A phenylalanine on a helix, in a patch it shares with a tryptophan and a second phenylalanine, is the landmark of this site. The target is an antitoxin Xre/MbcA/ParS-like toxin-binding domain-containing protein from Pseudomonadota, possibly just one domain of it, and the binder is a nanobody. Every verdict on binding here, like every structure, comes from computation rather than measurement.

Target sequence: MNTTSAVELQTLATLPFESARTEAGDLLGGAKLLKRMPSSRAEVHAAIVHGIPYSALFFLTDRITILSEVDVANVIGISARTLRRQKDEPKKSMPTDLASKTWLFAETLAKAAEVFGGKAEAERWMSEHAMGLDGARPIDLLRTLQGAELVNEFLGRLEYGVYN

Starting nanobody: DVQLVESGGGLVHPGGSLRLSCAASGRTSITKAMGWFRQAPGKDREFVAAIILEAELTYYADSVQGRFTISRDNDKNSVYLQMNSLKPEDTAVYYCAAGLRPKGARDLEKYAYWGRGTQVTVSS

In silico complex, binder last:
């Protein structure tokens, strides 16, 4: 059945969270709001540069059921006042910094949903203190790139683990 | 090759409390989730509570939400079930289980290793 352990190791090394990019796009409203679903990091970059609309951000935030608006706003780097004001102009493009952080959040949420078996579970995990992250809340770590790397590494360990 | 040993069961009056312990040994590094299931006489084994160990994400059956708390020992491979406000319908054999994946923590079929169980009896 299985050919070799070398093949299994190669498969594990080449398939980290392959669906997460597509699922992140779905969290942001899919092709209807993004025009085209990005399928690579290069396509995500291009989408951000060309402009991702605020309606994609609102599609995401309207479907957050457990994480607080304040926590999400802190991660993507927008004040609650600014977020409310932008609801009057949903077709306007986000600044590239905001779009980048929004995409990072959506992708991390998608990865966590894959690991824990659902978006609600991922949100709950993000809002709670985790021993494996030295007692930090994942949502707080996502406020910096370094923290996001810690969260991604942790999710990878849970999903793909080390065998004895 | 994970071994699970439950303890802490017993007889208690309605409204009382018990704390169950589950000690894991063997190749525990492969364990991502631990859970508690219970089986009353003549009934199917049912989910009670689970924890994703490193994430500390917890799950509870609706019937025990707010009364039971699952937790883990920071330095050991032990999991606890604090059971408060116990009712006669909580009477069952309680089983500790260990799973290799975080996904499916509520699903009995996702657990690879099982303890022998500990009896909990709630009666006047």
């Amino acid at each position: 059945m299985n050919t070799t352990s070398a093949v299994e190791l190669q498969t594990l090394a080449t398939l980290p969270f392959e669906s997460a990019r597509t699922e992140a796009g779905d969290l942001l409203g899919g092709a209807k709001l993004l025009k085209r679903m990005p399928s690579s990091r290069a396509e995500v970059h291009a989408a951000i540069v060309h402009g991702i609309p605020y309606s994609a951000l609102f599609f995401l935030t309207d479907r957050i059921t457990i994480l607080s608006e304040v926590d999400v706003a802190n991660v993507i780097g927008i004040s609650a006042r600014t977020l409310r004001r932008q609801k009057d102009e949903p077709k306007k493009s986000m600044p590239t910094d905001l779009a980048s952080k929004t995409w990072l959040f959506a992708e991390t949420l998608a990865k966590a949903a894959e690991v824990f078996g659902g978006k609600a579970e991922a949100e709950r995990w993000m809002s709670e203190h985790a021993m494996g992250l030295d007692g930090a809340r994942p949502i707080d770590l996502l406020r910096t790139l370094q923290g996001a790397e810690l969260v991604n590494e942790f999710l990878g360990r849970l999903e793909y683990g080390v065998y004895n | 090759d994970v071994q699970l040993v439950e303890s802490g069961g017993g007889l208690v009056h309605p409204g009382g409390s018990l704390r169950l312990s589950c000690a894991a040994s063997g190749r525990t590094s492969i364990t991502k989730a631990m859970g508690w299931f219970r089986q009353a006489p003549g009934k199917d084994r049912e989910f009670v509570a689970a924890i994703i160990l490193e994430a500390e994400l917890t799950y509870y059956a609706d019937s025990v939400q707010g009364r039971f708390t699952i937790s883990r020992d920071n330095d050991k491979n032990s999991v606890y079930l604090q059971m408060n406000s116990l009712k006669p319908e909580d009477t069952a054999v309680y089983y500790c289980a260990a799973g290799l994946r975080p996904k499916g923590a509520r699903d009995l079929e996702k657990y690879a290793y099982w303890g022998r169980g500990t009896q909990v009896t709630v009666s006047s």

Numbering runs sequentially along each chain, and all mutations are in the nanobody. Each design is built on and compared with the baseline, the best design so far.

Nanobody Glu54, in CDR2, lies against target Phe154 and forms a backbone hydrogen bond with target Gly132. What does E54F do to complex formation?

Result: Complex formation is predicted to be strongly disfavoured, and the model cannot place the nanobody reliably. The neighbourhood is hydrophobic, but a rigid ring may be too bulky for it.

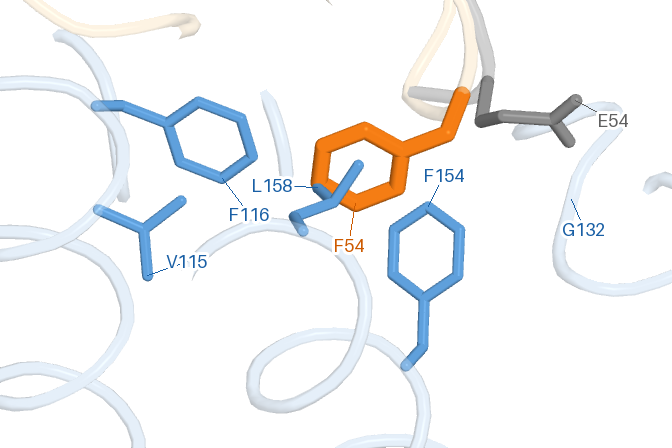
E54F is laid onto the baseline pose near target Phe116, Gly132 and Phe154, with the old side chain gray, the new one orange and target residues blue. Throughout, dashed lines are the polar contacts of just the one model drawn; the text goes by what most predictions agree on, which may be fewer bonds.

Tyr59, also in CDR2, rests against target Glu121. Does Y59D favour binding or disfavour it?

Result: The prediction heavily disfavours it, with no dependable binding arrangement. Aspartate removes the ring and brings a negative charge near Glu121, which probably repels it.

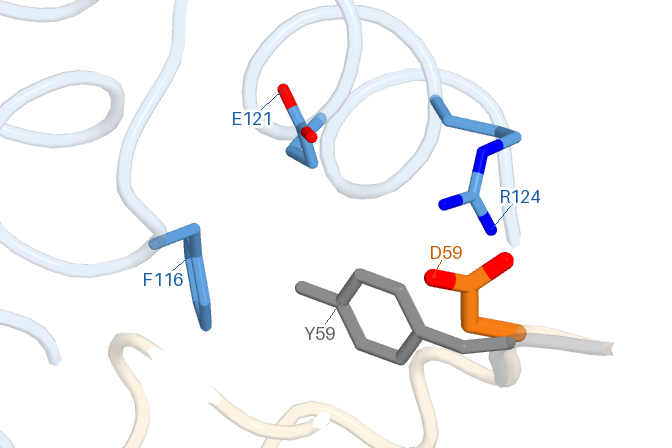
Y59D is laid onto the baseline pose beside target Phe116, Glu121 and Arg124.

Ile30, in CDR1, only grazes target Asn164. Does the I30Q variant gain or lose affinity?

Result: Neither; predicted affinity is essentially unchanged. Gln30 makes no lasting contact, and nanobody Lys103 leaves target Gly117 at no apparent cost. Position 30 seems too peripheral to matter much.

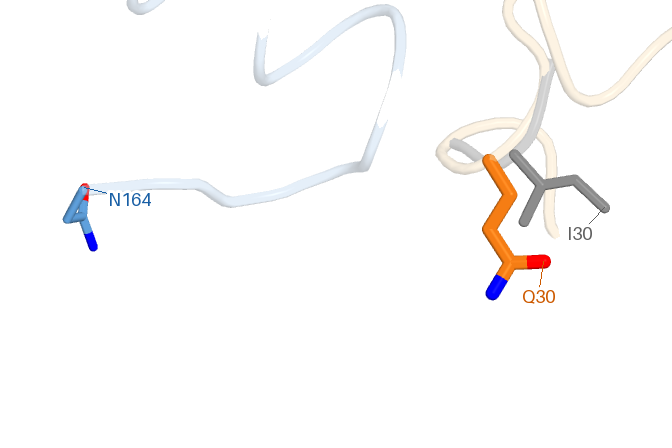
I30Q is shown with target Asn164.

Arg27, in CDR1, leans on target Asn164. Is the R27E variant predicted to bind more strongly?

Result: No, it appears comparable in the model. Glu27 lets go of the target. Since even a charge reversal is tolerated, this contact with the target's terminal residue probably contributes little.

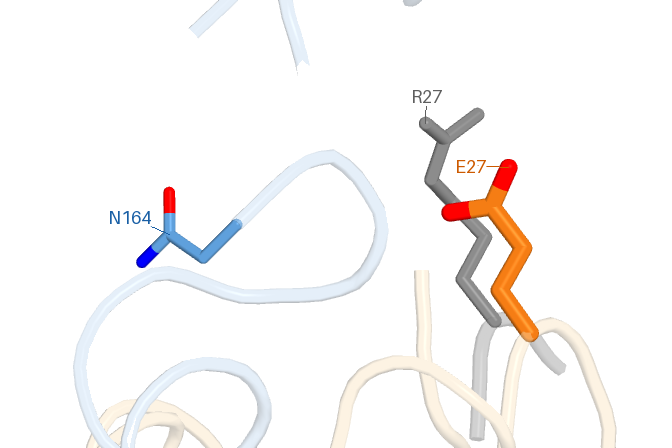
R27E is shown with target Asn164.

Ala55, in CDR2, nestles against target Phe116 and Phe154. With A55V, in which direction does binding move?

Result: Downward: predicted binding deteriorates sharply, and the docking becomes uncertain. Valine branches right next to the backbone, and the space by these rings may admit little more than a methyl group.

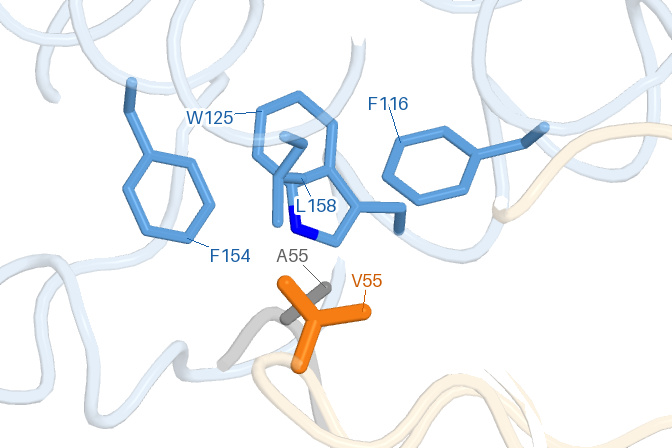
A55V is shown among target Phe116, Trp125, Phe154 and Leu158.

The same Ala55, against target Phe116 and Phe154, can also become isoleucine. After A55I, how well does the nanobody bind?

Result: Probably far less well, as the model again finds no convincing placement. Isoleucine is branched like valine and larger still, which supports the idea that fit matters more here than added hydrophobic surface.

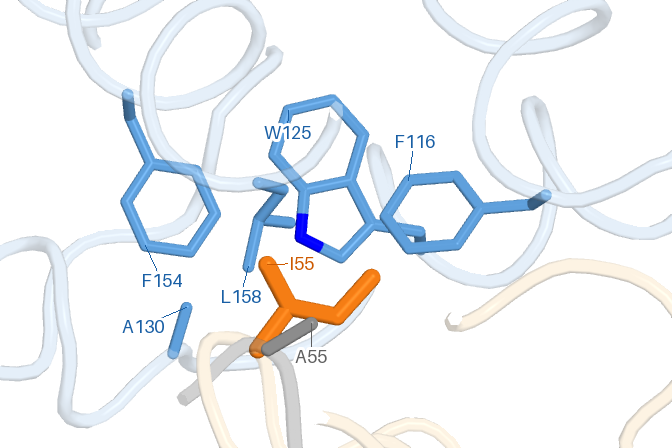
A55I is laid onto the baseline pose among target Phe116, Trp125, Ala130, Phe154 and Leu158.

Glu56, in CDR2, lies alongside target Met131. How does E56D affect complex formation?

Result: Complex formation is predicted to be favoured. Asp56 hydrogen-bonds to the backbone of Met131. The charge is the same, so the shorter side chain probably sits better against this target loop. E56D joins the baseline.

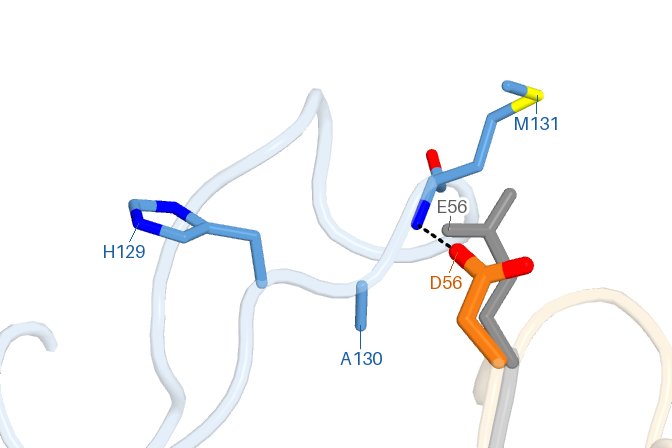
E56D is shown beside target His129, Ala130 and Met131.

Leu57, in CDR2, touches target Phe116, Arg124 and Trp125. Does L57F favour binding or disfavour it?

Result: The prediction favours it. Phe57 keeps those neighbours and reaches target Glu121, its flat ring plausibly covering this aromatic and charged surface more fully.

The rest of the interface shifts too. Nanobody Ala55 gains target Leu158, and nanobody Pro102 gains target Glu159. The hydrogen bonds from Glu54 to target Gly132 and from Asp56 to target Met131 disappear, while Tyr59 leaves target Glu121 and now bonds to the backbone of target Phe116. L57F is carried forward alongside E56D.

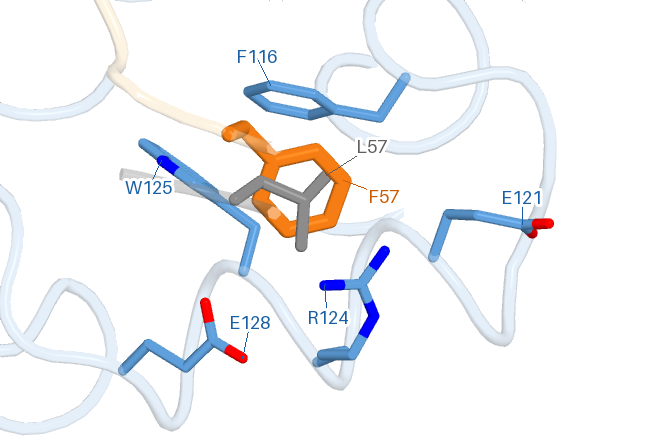
L57F is shown with target Phe116, Glu121, Arg124 and Trp125.

Phe57 now spans target Phe116, Glu121, Arg124 and Trp125. Does the F57W variant gain or lose affinity?

Result: It loses a great deal of predicted affinity. Trp57 adds a contact with target Glu128 and a hydrogen bond to Glu121, and nanobody Tyr59 returns to Glu121. However, the backbone hydrogen bond from nanobody Thr58 to Arg124 is lost. The larger ring may push CDR2 out of position, so extra contacts need not mean a better fit.

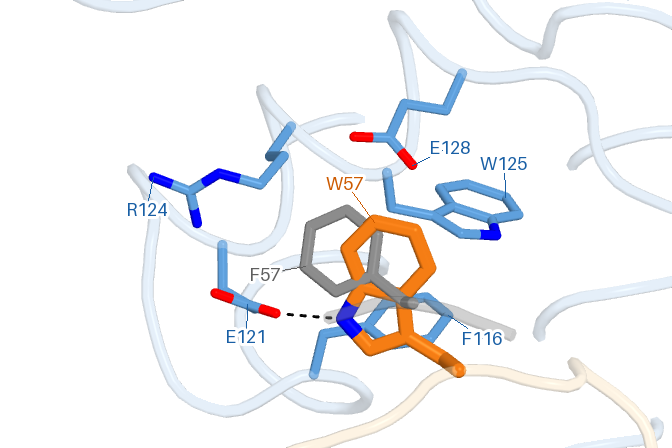
F57W is shown with target Phe116, Glu121, Arg124, Trp125 and Glu128.

In CDR2, Ala55 meets target Phe116, Phe154 and Leu158, Asp56 skims target Met131, and Phe57 covers the patch around target Trp125. Is a variant with A55V, D56N and F57I predicted to bind more strongly?

Result: No, it appears to bind far more weakly, with no trustworthy modelled complex. A55V was damaging alone and could be enough to explain this; the effects of D56N and F57I cannot be separated.

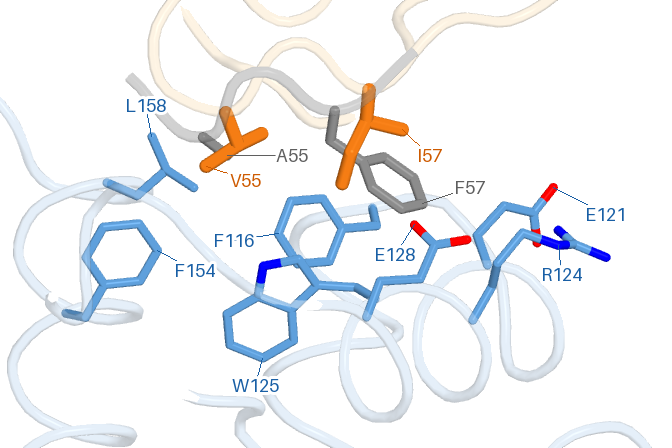
A55V and F57I are shown with target Phe116, Arg124, Trp125, Phe154 and Leu158.

Lys32, in CDR1, brushes the target from Arg157 to Gly161. Thr58 bonds through its backbone to target Arg124, and Tyr59 bonds to the backbone of target Phe116. With K32N, T58Q and Y59L together, which way does binding move?

Result: Steeply downward, by prediction. Asn32 hydrogen-bonds to the backbone of target Leu158, Gln58 keeps the Arg124 bond, and Leu59 rests on target Glu121. Nanobody Arg106 gains a salt bridge to Glu121, while Pro102 loses target Glu159. Losing the tyrosine's hydrogen bond may contribute, but no single mutation can be blamed.

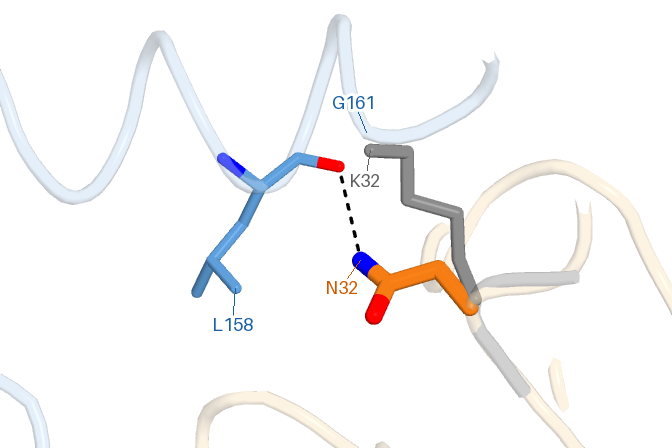
K32N is shown near target Leu158 and Gly161, with the old nanobody laid onto the new pose.

Pro102, in CDR3, sits against target Val115, Leu158 and Glu159. After P102M, how well does the nanobody bind?

Result: Probably much less well, according to the model. Met102 retains only Leu158, and nanobody Ile52 loses target Phe116. The salt bridge to Glu159 passes from nanobody Arg101 to Lys103. Proline's compact, rigid ring likely holds the loop in a shape that flexible methionine cannot maintain.

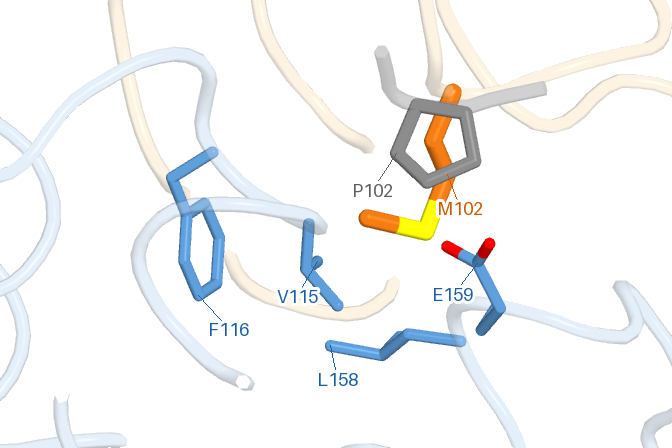
P102M is shown with target Val115, Phe116, Leu158 and Glu159.

Tyr59 hydrogen-bonds to the backbone of target Phe116. What does Y59M alone do to complex formation?

Result: Complex formation is predicted to be disfavoured, though less severely than with aspartate earlier. Met59 lies against target Glu121, and nanobody Arg106 again forms a salt bridge there. Methionine avoids a charge conflict but lacks the ring and hydroxyl, and the salt bridge apparently does not compensate.

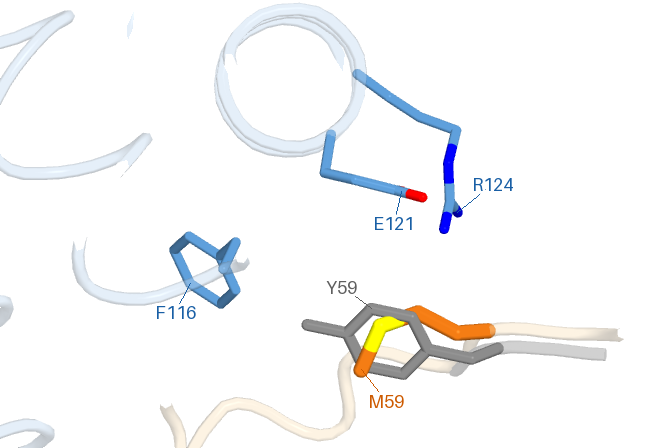
Y59M is shown beside target Phe116, Glu121 and Arg124.

Lys32 lightly touches target Arg157 to Gly161, Phe57 lies by target Phe116 and Trp125, and Pro102 meets target Val115, Leu158 and Glu159. Do K32S, F57L and P102L together favour binding or disfavour it?

Result: They strongly disfavour it in the prediction, leaving the nanobody's position unresolved. F57L undoes an earlier gain, and P102L removes the seemingly important proline. Both are plausible causes, but neither their shares nor that of K32S is isolated.

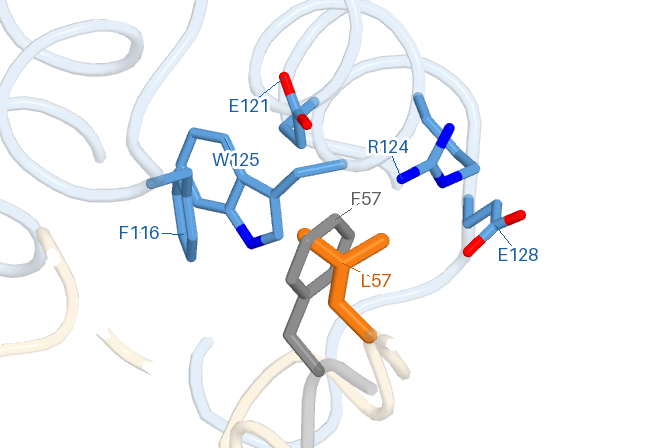
F57L is shown with target Phe116, Glu121, Arg124 and Trp125.

Ile30 now has no persistent partner, Glu54 lies against target Leu158, and Asp56 just reaches target Met131. Does a variant with I30G, E54L and D56A gain or lose affinity?

Result: It gains predicted affinity. Leu54 contacts target Phe154, Arg157, Leu158 and Tyr163, Ala56 settles against Met131, and nanobody Lys32 gains Tyr163. Gly30 stays clear of the target. Leucine may fill this largely hydrophobic hollow without glutamate's charge or phenylalanine's bulk, and alanine may suit the nonpolar methionine. The credit belongs to the set, which enters the baseline.

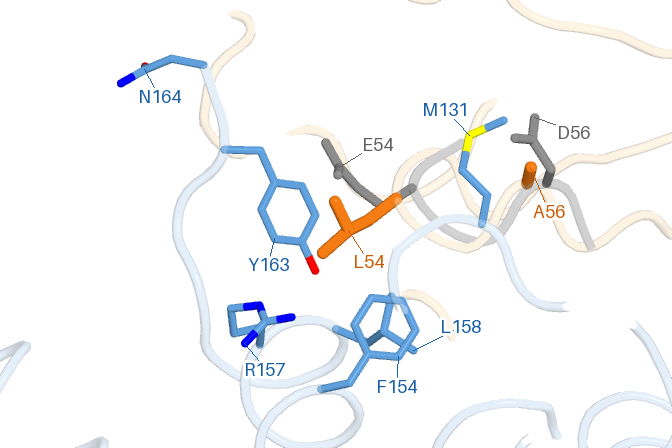
E54L and D56A are shown with target Met131, Phe154, Arg157, Leu158 and Tyr163.

This design is the best overall. It differs from the start by I30G, E54L, E56A and L57F, and is predicted to bind far better, with a confidently modelled interface.

Final nanobody: DVQLVESGGGLVHPGGSLRLSCAASGRTSGTKAMGWFRQAPGKDREFVAAIILLAAFTYYADSVQGRFTISRDNDKNSVYLQMNSLKPEDTAVYYCAAGLRPKGARDLEKYAYWGRGTQVTVSS

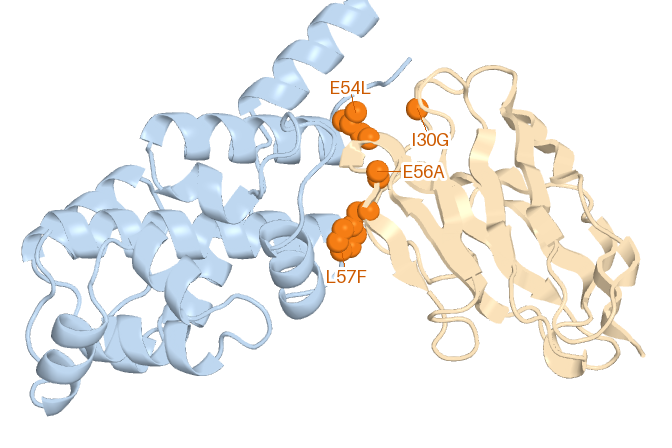
The final complex shows the target in pale blue and the nanobody in pale orange, with side chains that differ from the start as orange spheres.

The predictions favour a binder whose CDR2 fits closely over target Phe116, Trp125, Phe154 and Leu158. That means a tiny alanine at 55, phenylalanine at 57, and tyrosine at 59 to bond with the target's Phe116 backbone. Leucine at 54 and a short side chain at 56 also look suitable, although Leu54 and Ala56 appear only together with Gly30.

Around this core, nanobody Ile52 touches target Phe116, and the Thr58 backbone bonds to target Arg124. In CDR3, proline is favoured at 102, against target Val115 and Glu159. In CDR1, Ser29 and Lys32 reach the target's tail at Tyr163 and Gly161, while positions 27 and 30 seem tolerant.

The predictions argue against phenylalanine at 54, branched side chains at 55, tryptophan at 57, and replacing Tyr59 or Pro102. On this target, a side chain of the fitting size and shape appears to count for more than an added contact.